The target is a winged helix-turn-helix domain-containing protein from Pseudomonas.

Target sequence: MFGFSYADICLSALTRQVVCNARCVRLKPTGFNMLVFLMENAEQIVSRESLLFNVWGYSFDPGTKILEVQLNYLRKNLVTLQSSIVIQTIRGRGLRLYRSDVR

Starting nanobody, numbered sequentially along the chain: EVQLQESGGGLVQAGGSLRLSCAASGRTFSILAMGWFRQAPGKEREFVAEIFWRTGSTYYADSVKGRFTISRDNAKNTVYLQMNSLKPEDTAVYYCAAAGYHDDGALYWGQGTQVTVSS

Co-folded model of the target and the binder:
């Protein structure tokens, strides 16, 4: 498995490529950075505030849907890759990236 | 902005070794990953190796795997490329590159350092 990996996904930051088995996509920068941050914290709940700070550099909540837009973007790409990785919304807490053992 | 300065290039005989260094300065707290590309005359720039800054996870091009090792010193904001068992095919200008968390996706680049491997 190449580079930074978790479950069936491996990443290259310098090329922004995400590889799953024989499938590969090149993500847009913000989505890629969000995926990296979630993978660095795999299996842990990451708060909205932490995501805004670490992915966008915001120390405040802009009140927009920027996180939700990127989340939808990532979920669509994970489907395209046929990855076992799930990004789960934990109501009131944040997001958690983990490997699904059940399909 | 992040500024990158390479060093350690030079002339070496096949089978020899070189160690490249790349020091980052400026807005270094936002570095996601650093690494190396190379470009031989008449060829496109190609990926060589990268290291994720916080996890230390590494990735290598197939052509250098097993011969090159990338490492980092976070305190010095410096990445290293140890190049062993060098071949004439490794002759190229080696460029340091960095990706940031908050950037628009553009990489930061050094000016390059020449590596020449004679047969």
């Amino acid at each position: 498995m190449f580079g930074f990996s978790y479950a069936d996904i491996c990443l290259s930051a310098l090329t922004r490529q995400v590889v799953c088995n024989a499938r590969c996509v090149r993500l847009k920068p913000t989505g890629f950075n969000m995926l990296v941050f979630l993978m660095e914290n795999a299996e842990q709940i990451v708060s909205r505030e932490s995501l805004l700070f670490n992915v966008w550099g915001y120390s405040f909540d802009p009140g927009t849907k920027i996180l939700e837009v990127q989340l939808n973007y990532l979920r669509k790409n994970l489907v395209t890759l046929q990855s076992s990785i799930v990004i789960q919304t934990i109501r009131g807490r944040g997001l958690r990236l983990y490997r699904s053992d059940v399909r | 902005e992040v500024q990158l300065q390479e060093s350690g290039g030079g002339l070496v005989q096949a089978g020899g070794s070189l160690r490249l260094s790349c020091a980052a300065s400026g807005r270094t707290f936002s570095i996601l990953a650093m690494g190396w590309f190379r470009q031989a005359p008449g060829k496109e720039r190609e990926f060589v190796a990268e290291i994720f800054w916080r996890t230390g996870s590494t990735y290598y091009a197939d052509s250098v795997k097993g011969r090159f090792t990338i490492s980092r010193d976070n305190a010095k904001n410096t990445v290293y490329l140890q190049m062993n068992s060098l071949k004439p095919e490794d002759t190229a200008v080696y460029y340091c590159a960095a990706a940031g968390y908050h950037d628009d996706g553009a990489l930061y680049w050094g000016q390059g350092t020449q590596v020449t491997v004679s047969s």

All structures and binding effects described here were predicted by computation, and none is an experimental finding.

In the first trial, the predicted binding call for D103N was no change. Both aspartate and asparagine at this CDR3 position only grazed the target's P29, so the charge seemed to matter little. The starting design remained the running best.

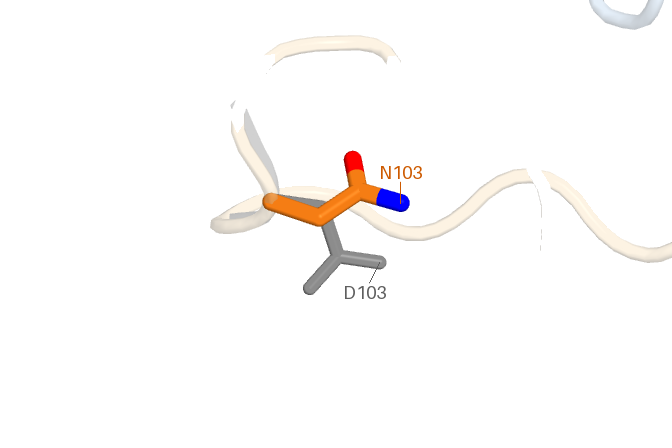
D103N, with the old side chain in gray and the new in orange; target residues, blue in these close-ups, are too distant to appear here. Throughout, dashed lines are the polar contacts of just the one model drawn; a bond that most other predictions lack is treated as absent in the text.

Carrying F52E+Y101T, the binder formed a far weaker predicted interaction than the running best. In CDR2, F52 had packed against the target's F4, L11, S12, A13 and V36, a mostly nonpolar patch ill suited to a charge, and glutamate reached only F4. In CDR3, threonine lost the hold Y101 had on the target's N33 and E40. The binder's L32 lost its packing too, and the pair was dropped.

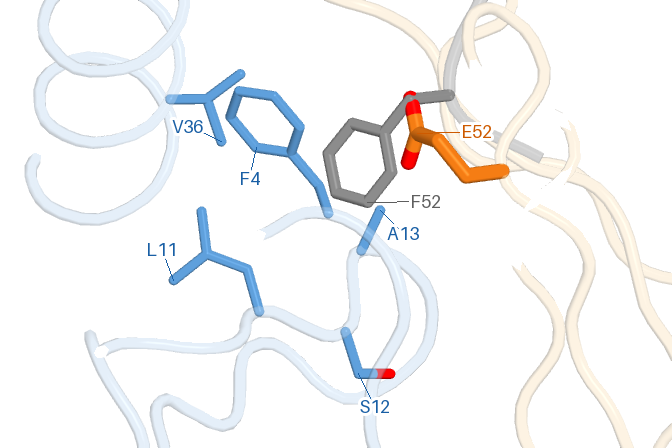
F52E beside target residues F4, L11, S12, A13 and V36.

With the running best as the baseline, A98F+Y101L+L107W lowered predicted affinity. Leucine 101 kept the contacts with the target's N33 but had no hydroxyl to bond with E40, and the binder's H102 lost its hydrogen bond to the target's G57. Those losses may have outweighed the modest return on bulk: F98 still only brushed the target's L14, and W107 added T15. The set was discarded.

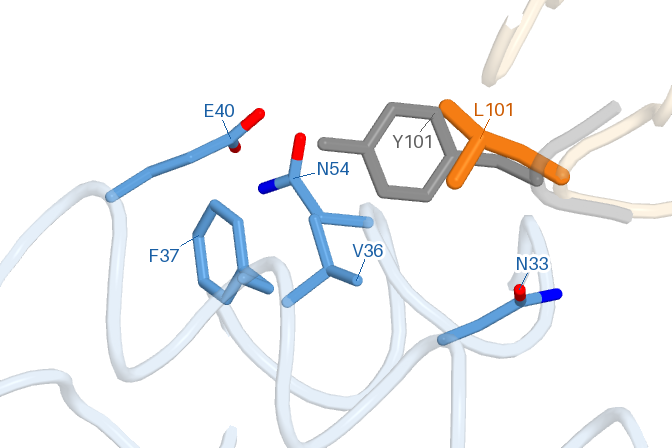
Y101L with target residues N33, V36, F37, E40 and N54.

For modelled binding, F52Y+H102T+L107W was very harmful. The binder could no longer be placed reliably, so the new contacts were unknown. A hydroxyl may have fit poorly in the patch under F52, or threonine may have been too short to replace H102 against the target's N54, W56 and G57. None of the three was kept.

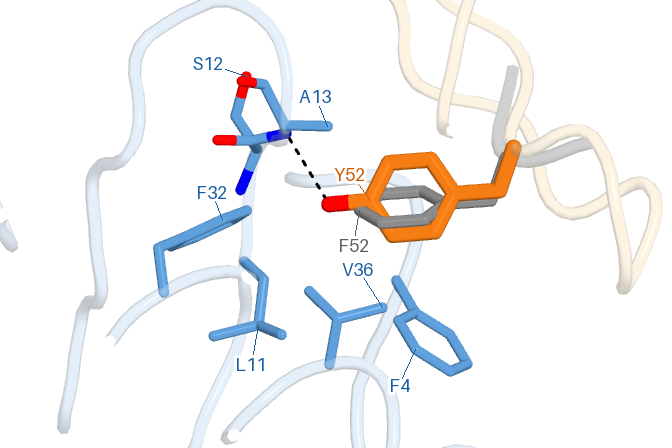
F52Y with target residues F4, L11, S12, A13, F32 and V36.

The L32I variant was predicted to be a stronger binder, and became the running best. This CDR1 side chain exchanged packing on the target's A13 and F32 for N33, retaining V36, while the binder's Y101 gained the target's F37. Isoleucine branches closer to the backbone, which perhaps let the loops settle better against this helix.

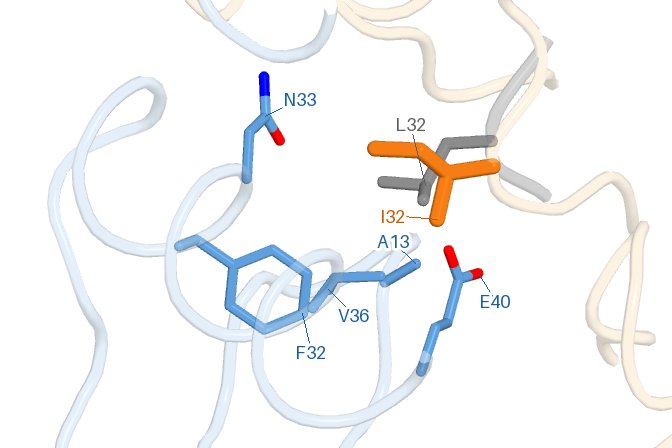
L32I among target residues A13, F32, N33, V36 and E40.

The computed outcome of G100A+H102Q was a more stable complex, and both replacements were carried forward. Histidine had been hydrogen bonding to the target backbone at F53, N54 and G57. Glutamine kept the F53 bond and the packing on W56 and G57, and added a backbone-to-backbone bond with V55. Its flexible amide may suit this helix end, though the alanine, which only skimmed the target's N33 where glycine had bonded, could also have helped by stiffening the loop.

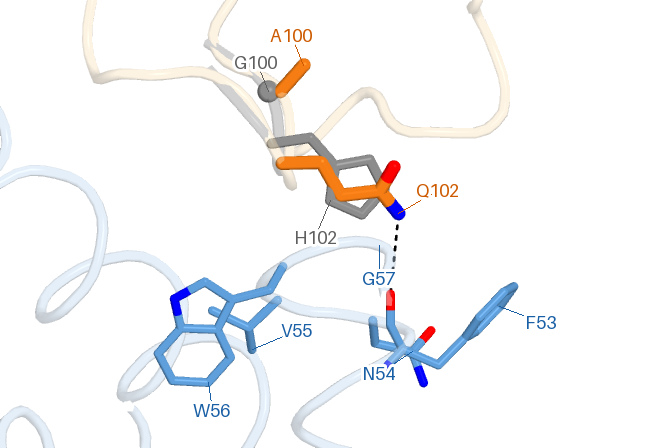
H102Q and G100A, with target residues F53 through G57.

The predicted binding call for A33F+E50Y+Q102M was a large loss, and no dependable pose emerged. In CDR2, E50 had hydrogen bonded to the target's S12 and the backbone of A13 and L14, an arrangement tyrosine was unlikely to reproduce. Methionine lacked the amide of Q102, and phenylalanine added bulk in CDR1 near the target's A13 and L14. Any of these could have been responsible, and all were rejected.

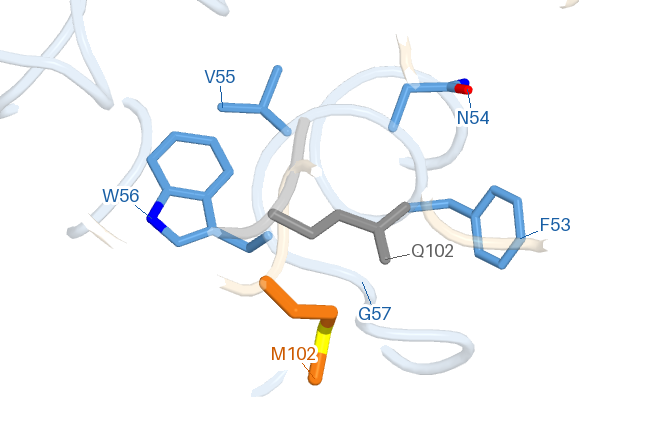
Q102M with target residues F53 through G57.

Carrying D103N+A106G, the binder formed a stronger predicted interaction, and this became the running best. Both new residues made only glancing contacts, N103 with the target's P29 and N33, and G106 with R16 and P29. The binder's A97 gained packing on the target's L14, while its G105 lost a bond to R16. Since D103N alone had been neutral in the starting design, the glycine may have helped CDR3 rearrange, alone or together with the asparagine.

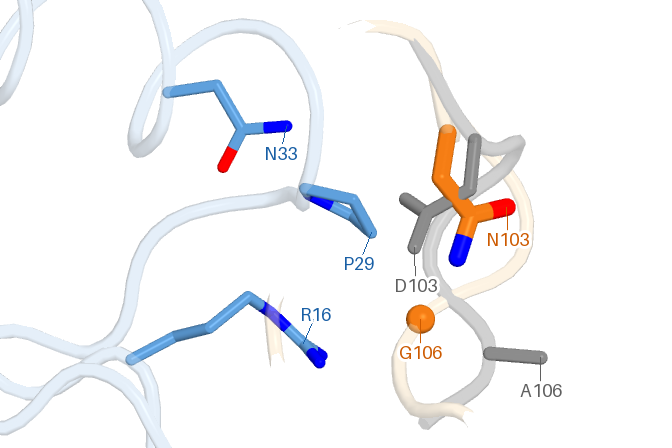
D103N and A106G near target residues R16, P29 and N33.

With the running best as the baseline, W53R raised predicted affinity and was adopted. Neither side chain at this CDR2 position touched the target consistently. Next door, the binder's R54 gained packing on the target's E40, while its F52 lost L11. Extra positive charge might suit a loop that approaches E40, but the contacts did not settle the cause.

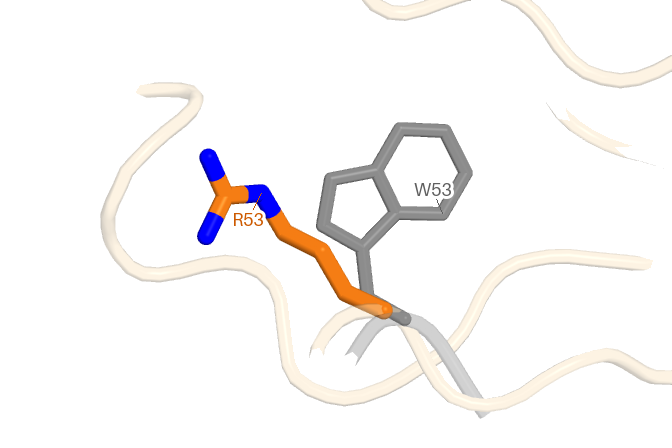
W53R, with no target residue close enough to be drawn.

For computed binding, Y101R+Q102L+G106A was very harmful and was not retained. Arginine formed a salt bridge with the target's E40, but gave up the tyrosine's packing on the target's N33 and F37. Leucine still lay against W56 and G57 without the bonds to F53 and V55, and A106 made no lasting contact. The backbone bonds that the binder's A100 and N103 had by now formed with the target's N33 also vanished. One salt bridge apparently could not repay so much.

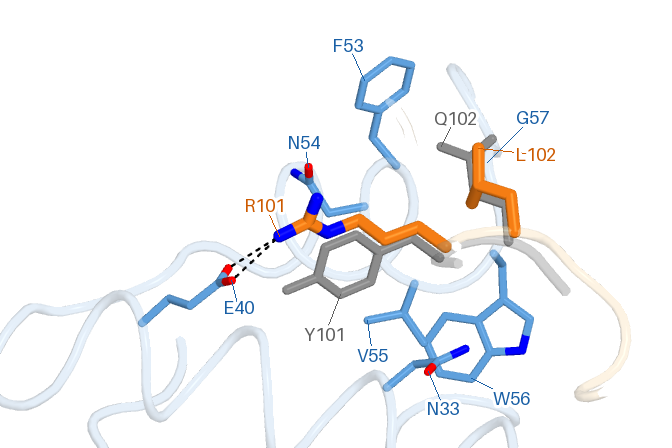
Q102L and Y101R with target residues N33, E40 and F53 through G57.

The T55S variant was about the same as the running best in predicted binding, and was set aside. Serine in this CDR2 position packed on the target's F4 as threonine had, suggesting that the methyl group was dispensable. A new contact between the binder's Y59 and the target's S12 brought no evident benefit.

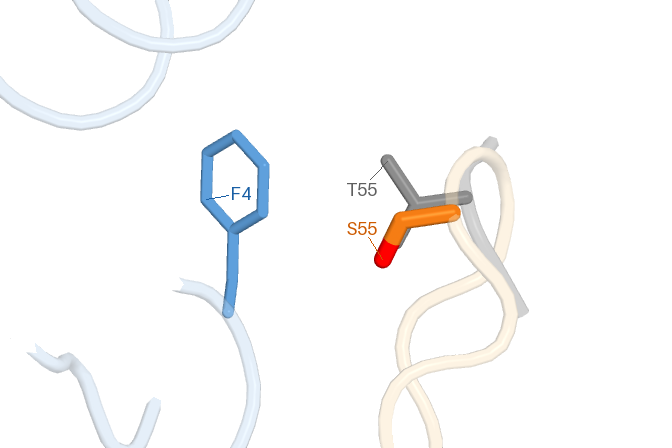
T55S beside target residue F4.

The modelled outcome of A100G+Q102F+G105D was a less stable complex, so the running best stood. Glycine 100 kept the backbone bond to the target's N33, and D105 found no regular partner. Phenylalanine packed on the target's N54, W56 and G57 and preserved the V55 bond, but lost the one to F53. Bonds from the binder's Y101 and N103 to the target's F37 and N33 also disappeared, suggesting that added packing had come at the expense of the loop's polar fit.

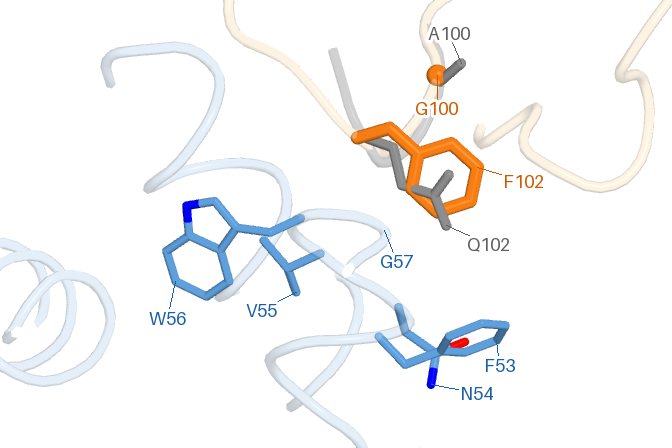
Q102F and A100G, with target residues F53 through G57.

The predicted binding call for T58Q was no change, and it was not taken up. A faint contact between this CDR2 residue and the target's G3 became a backbone-to-backbone hydrogen bond, a reminder that a new bond need not improve a design.

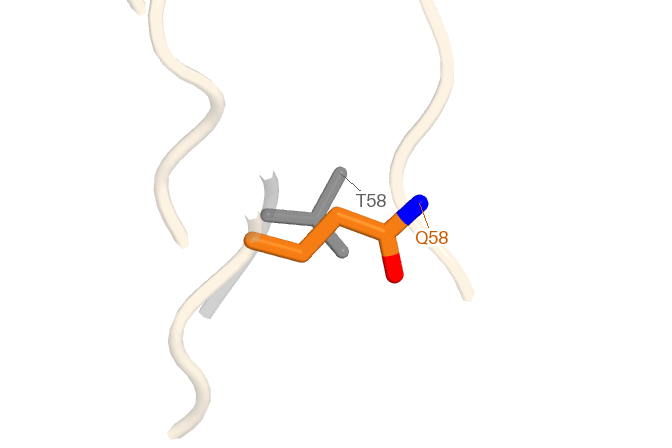
T58Q, with no target residue near enough to be shown.

Carrying Q102H+G106A, the binder formed a weaker predicted interaction than the running best, which stayed in place. Histidine recovered its bonds to the target's N54 and G57 but lost the V55 bond, and alanine lost the light contact with R16 and P29. Again the binder's Y101 and N103 lost bonds to the target's F37 and N33. These reversions undid parts of two earlier gains, supporting Q102 and G106 as a pair without separating their contributions.

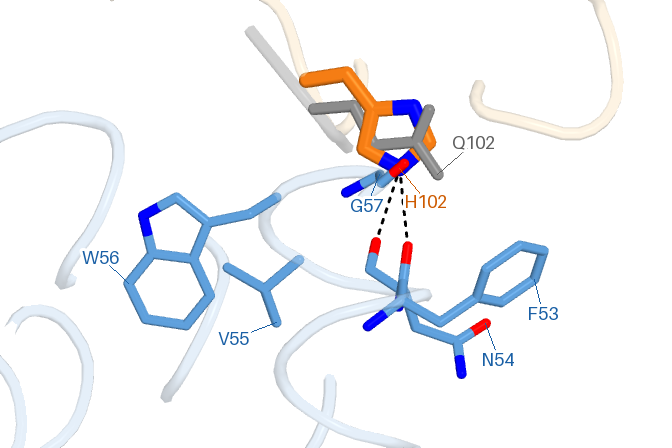
Q102H with target residues F53 through G57.

With the running best as the baseline, Y101M+Q102E+L107M sharply lowered predicted affinity and was discarded. M107 still packed on the target's L14, and M101 spread over the target's N33, F37, N54 and V55 but lost the E40 bond. E102 had no persistent contact at all. Glutamate resembles glutamine in shape, but its charged side chain cannot donate a hydrogen bond to a backbone carbonyl, a plausible reason for its withdrawal.

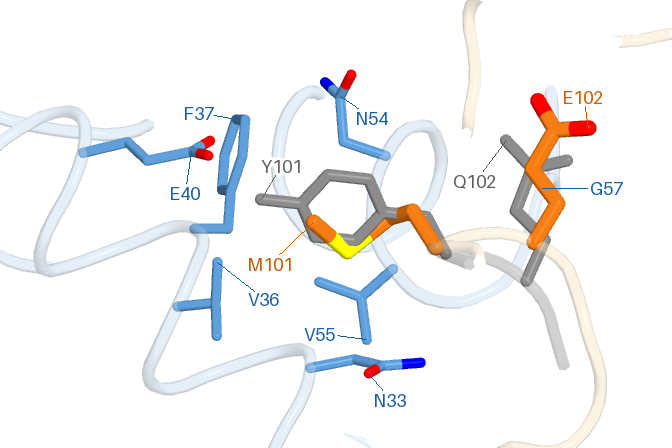
Y101M and Q102E with target residues N33, V36, F37, E40, N54, V55 and G57.

For predicted binding, S30L+I32Y+T55S was beneficial, and all three were kept. Where isoleucine had by now packed only on the target's N33, tyrosine covered A13, F32 and V36 and hydrogen bonded to N33. The binder's E50 gained packing on the target's A13, although A99 lost it and Y101 lost its bond to the target's F37. Position 30 stayed clear of the target and T55S had been neutral alone, so tyrosine was the likeliest contributor, though it was never tested separately.

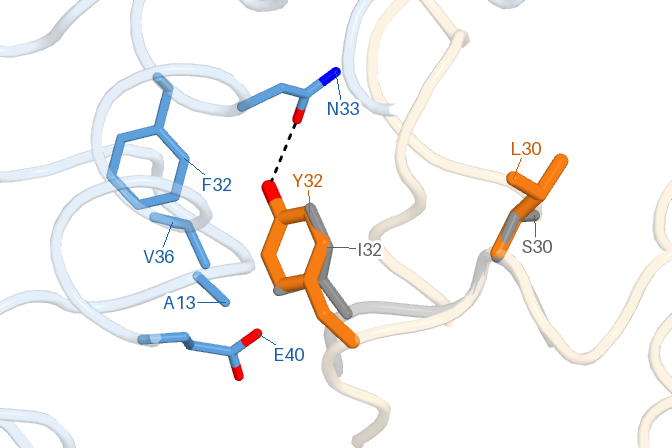
I32Y and S30L, with target residues A13, F32, N33, V36 and E40.

That design was the best overall, with a confidently modelled interface and far better predicted binding than the start. It carried S30L+L32Y+W53R+T55S+G100A+H102Q+D103N+A106G.

Final sequence: EVQLQESGGGLVQAGGSLRLSCAASGRTFLIYAMGWFRQAPGKEREFVAEIFRRSGSTYYADSVKGRFTISRDNAKNTVYLQMNSLKPEDTAVYYCAAAAYQNDGGLYWGQGTQVTVSS

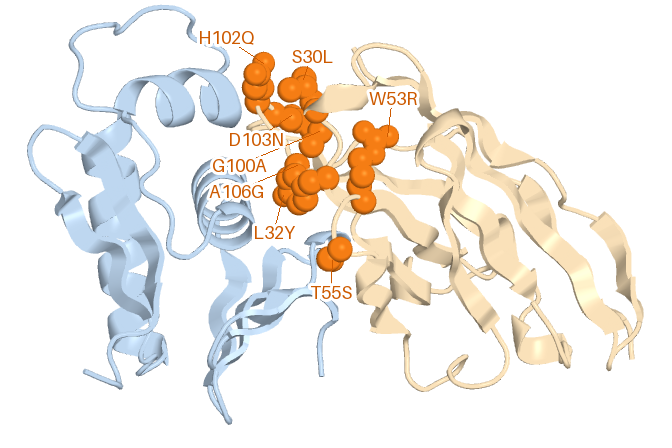
The final complex, with the target in pale blue, the binder in pale orange and side chains that differ from the start as orange spheres.

The predictions favor nonpolar cover for the target's F4, A13 and L14: phenylalanine at binder position 52 over the first two, and the binder's F37, F47, A97 and L107 around the third. Beside these, the binder's E50 supplies hydrogen bonds to the target's S12 and neighboring backbone, and its R54 pairs with the target's E40. Along the target helix that carries N33, they favor tyrosines at binder positions 32 and 101, each combining ring packing with a hydrogen bond. At the target's F53 to G57, they favor a neutral glutamine at binder position 102, in a loop that also has A100, N103 and G106. Arginine was preferred to tryptophan at binder position 53, despite making no steady contact.

The combinations to avoid, on these predictions, are those that replace the binder's E50, F52 or Y101, or put a hydrophobic or acidic residue at 102. All of them fared worse, although each involved several replacements, so the cost of any single one remains an inference.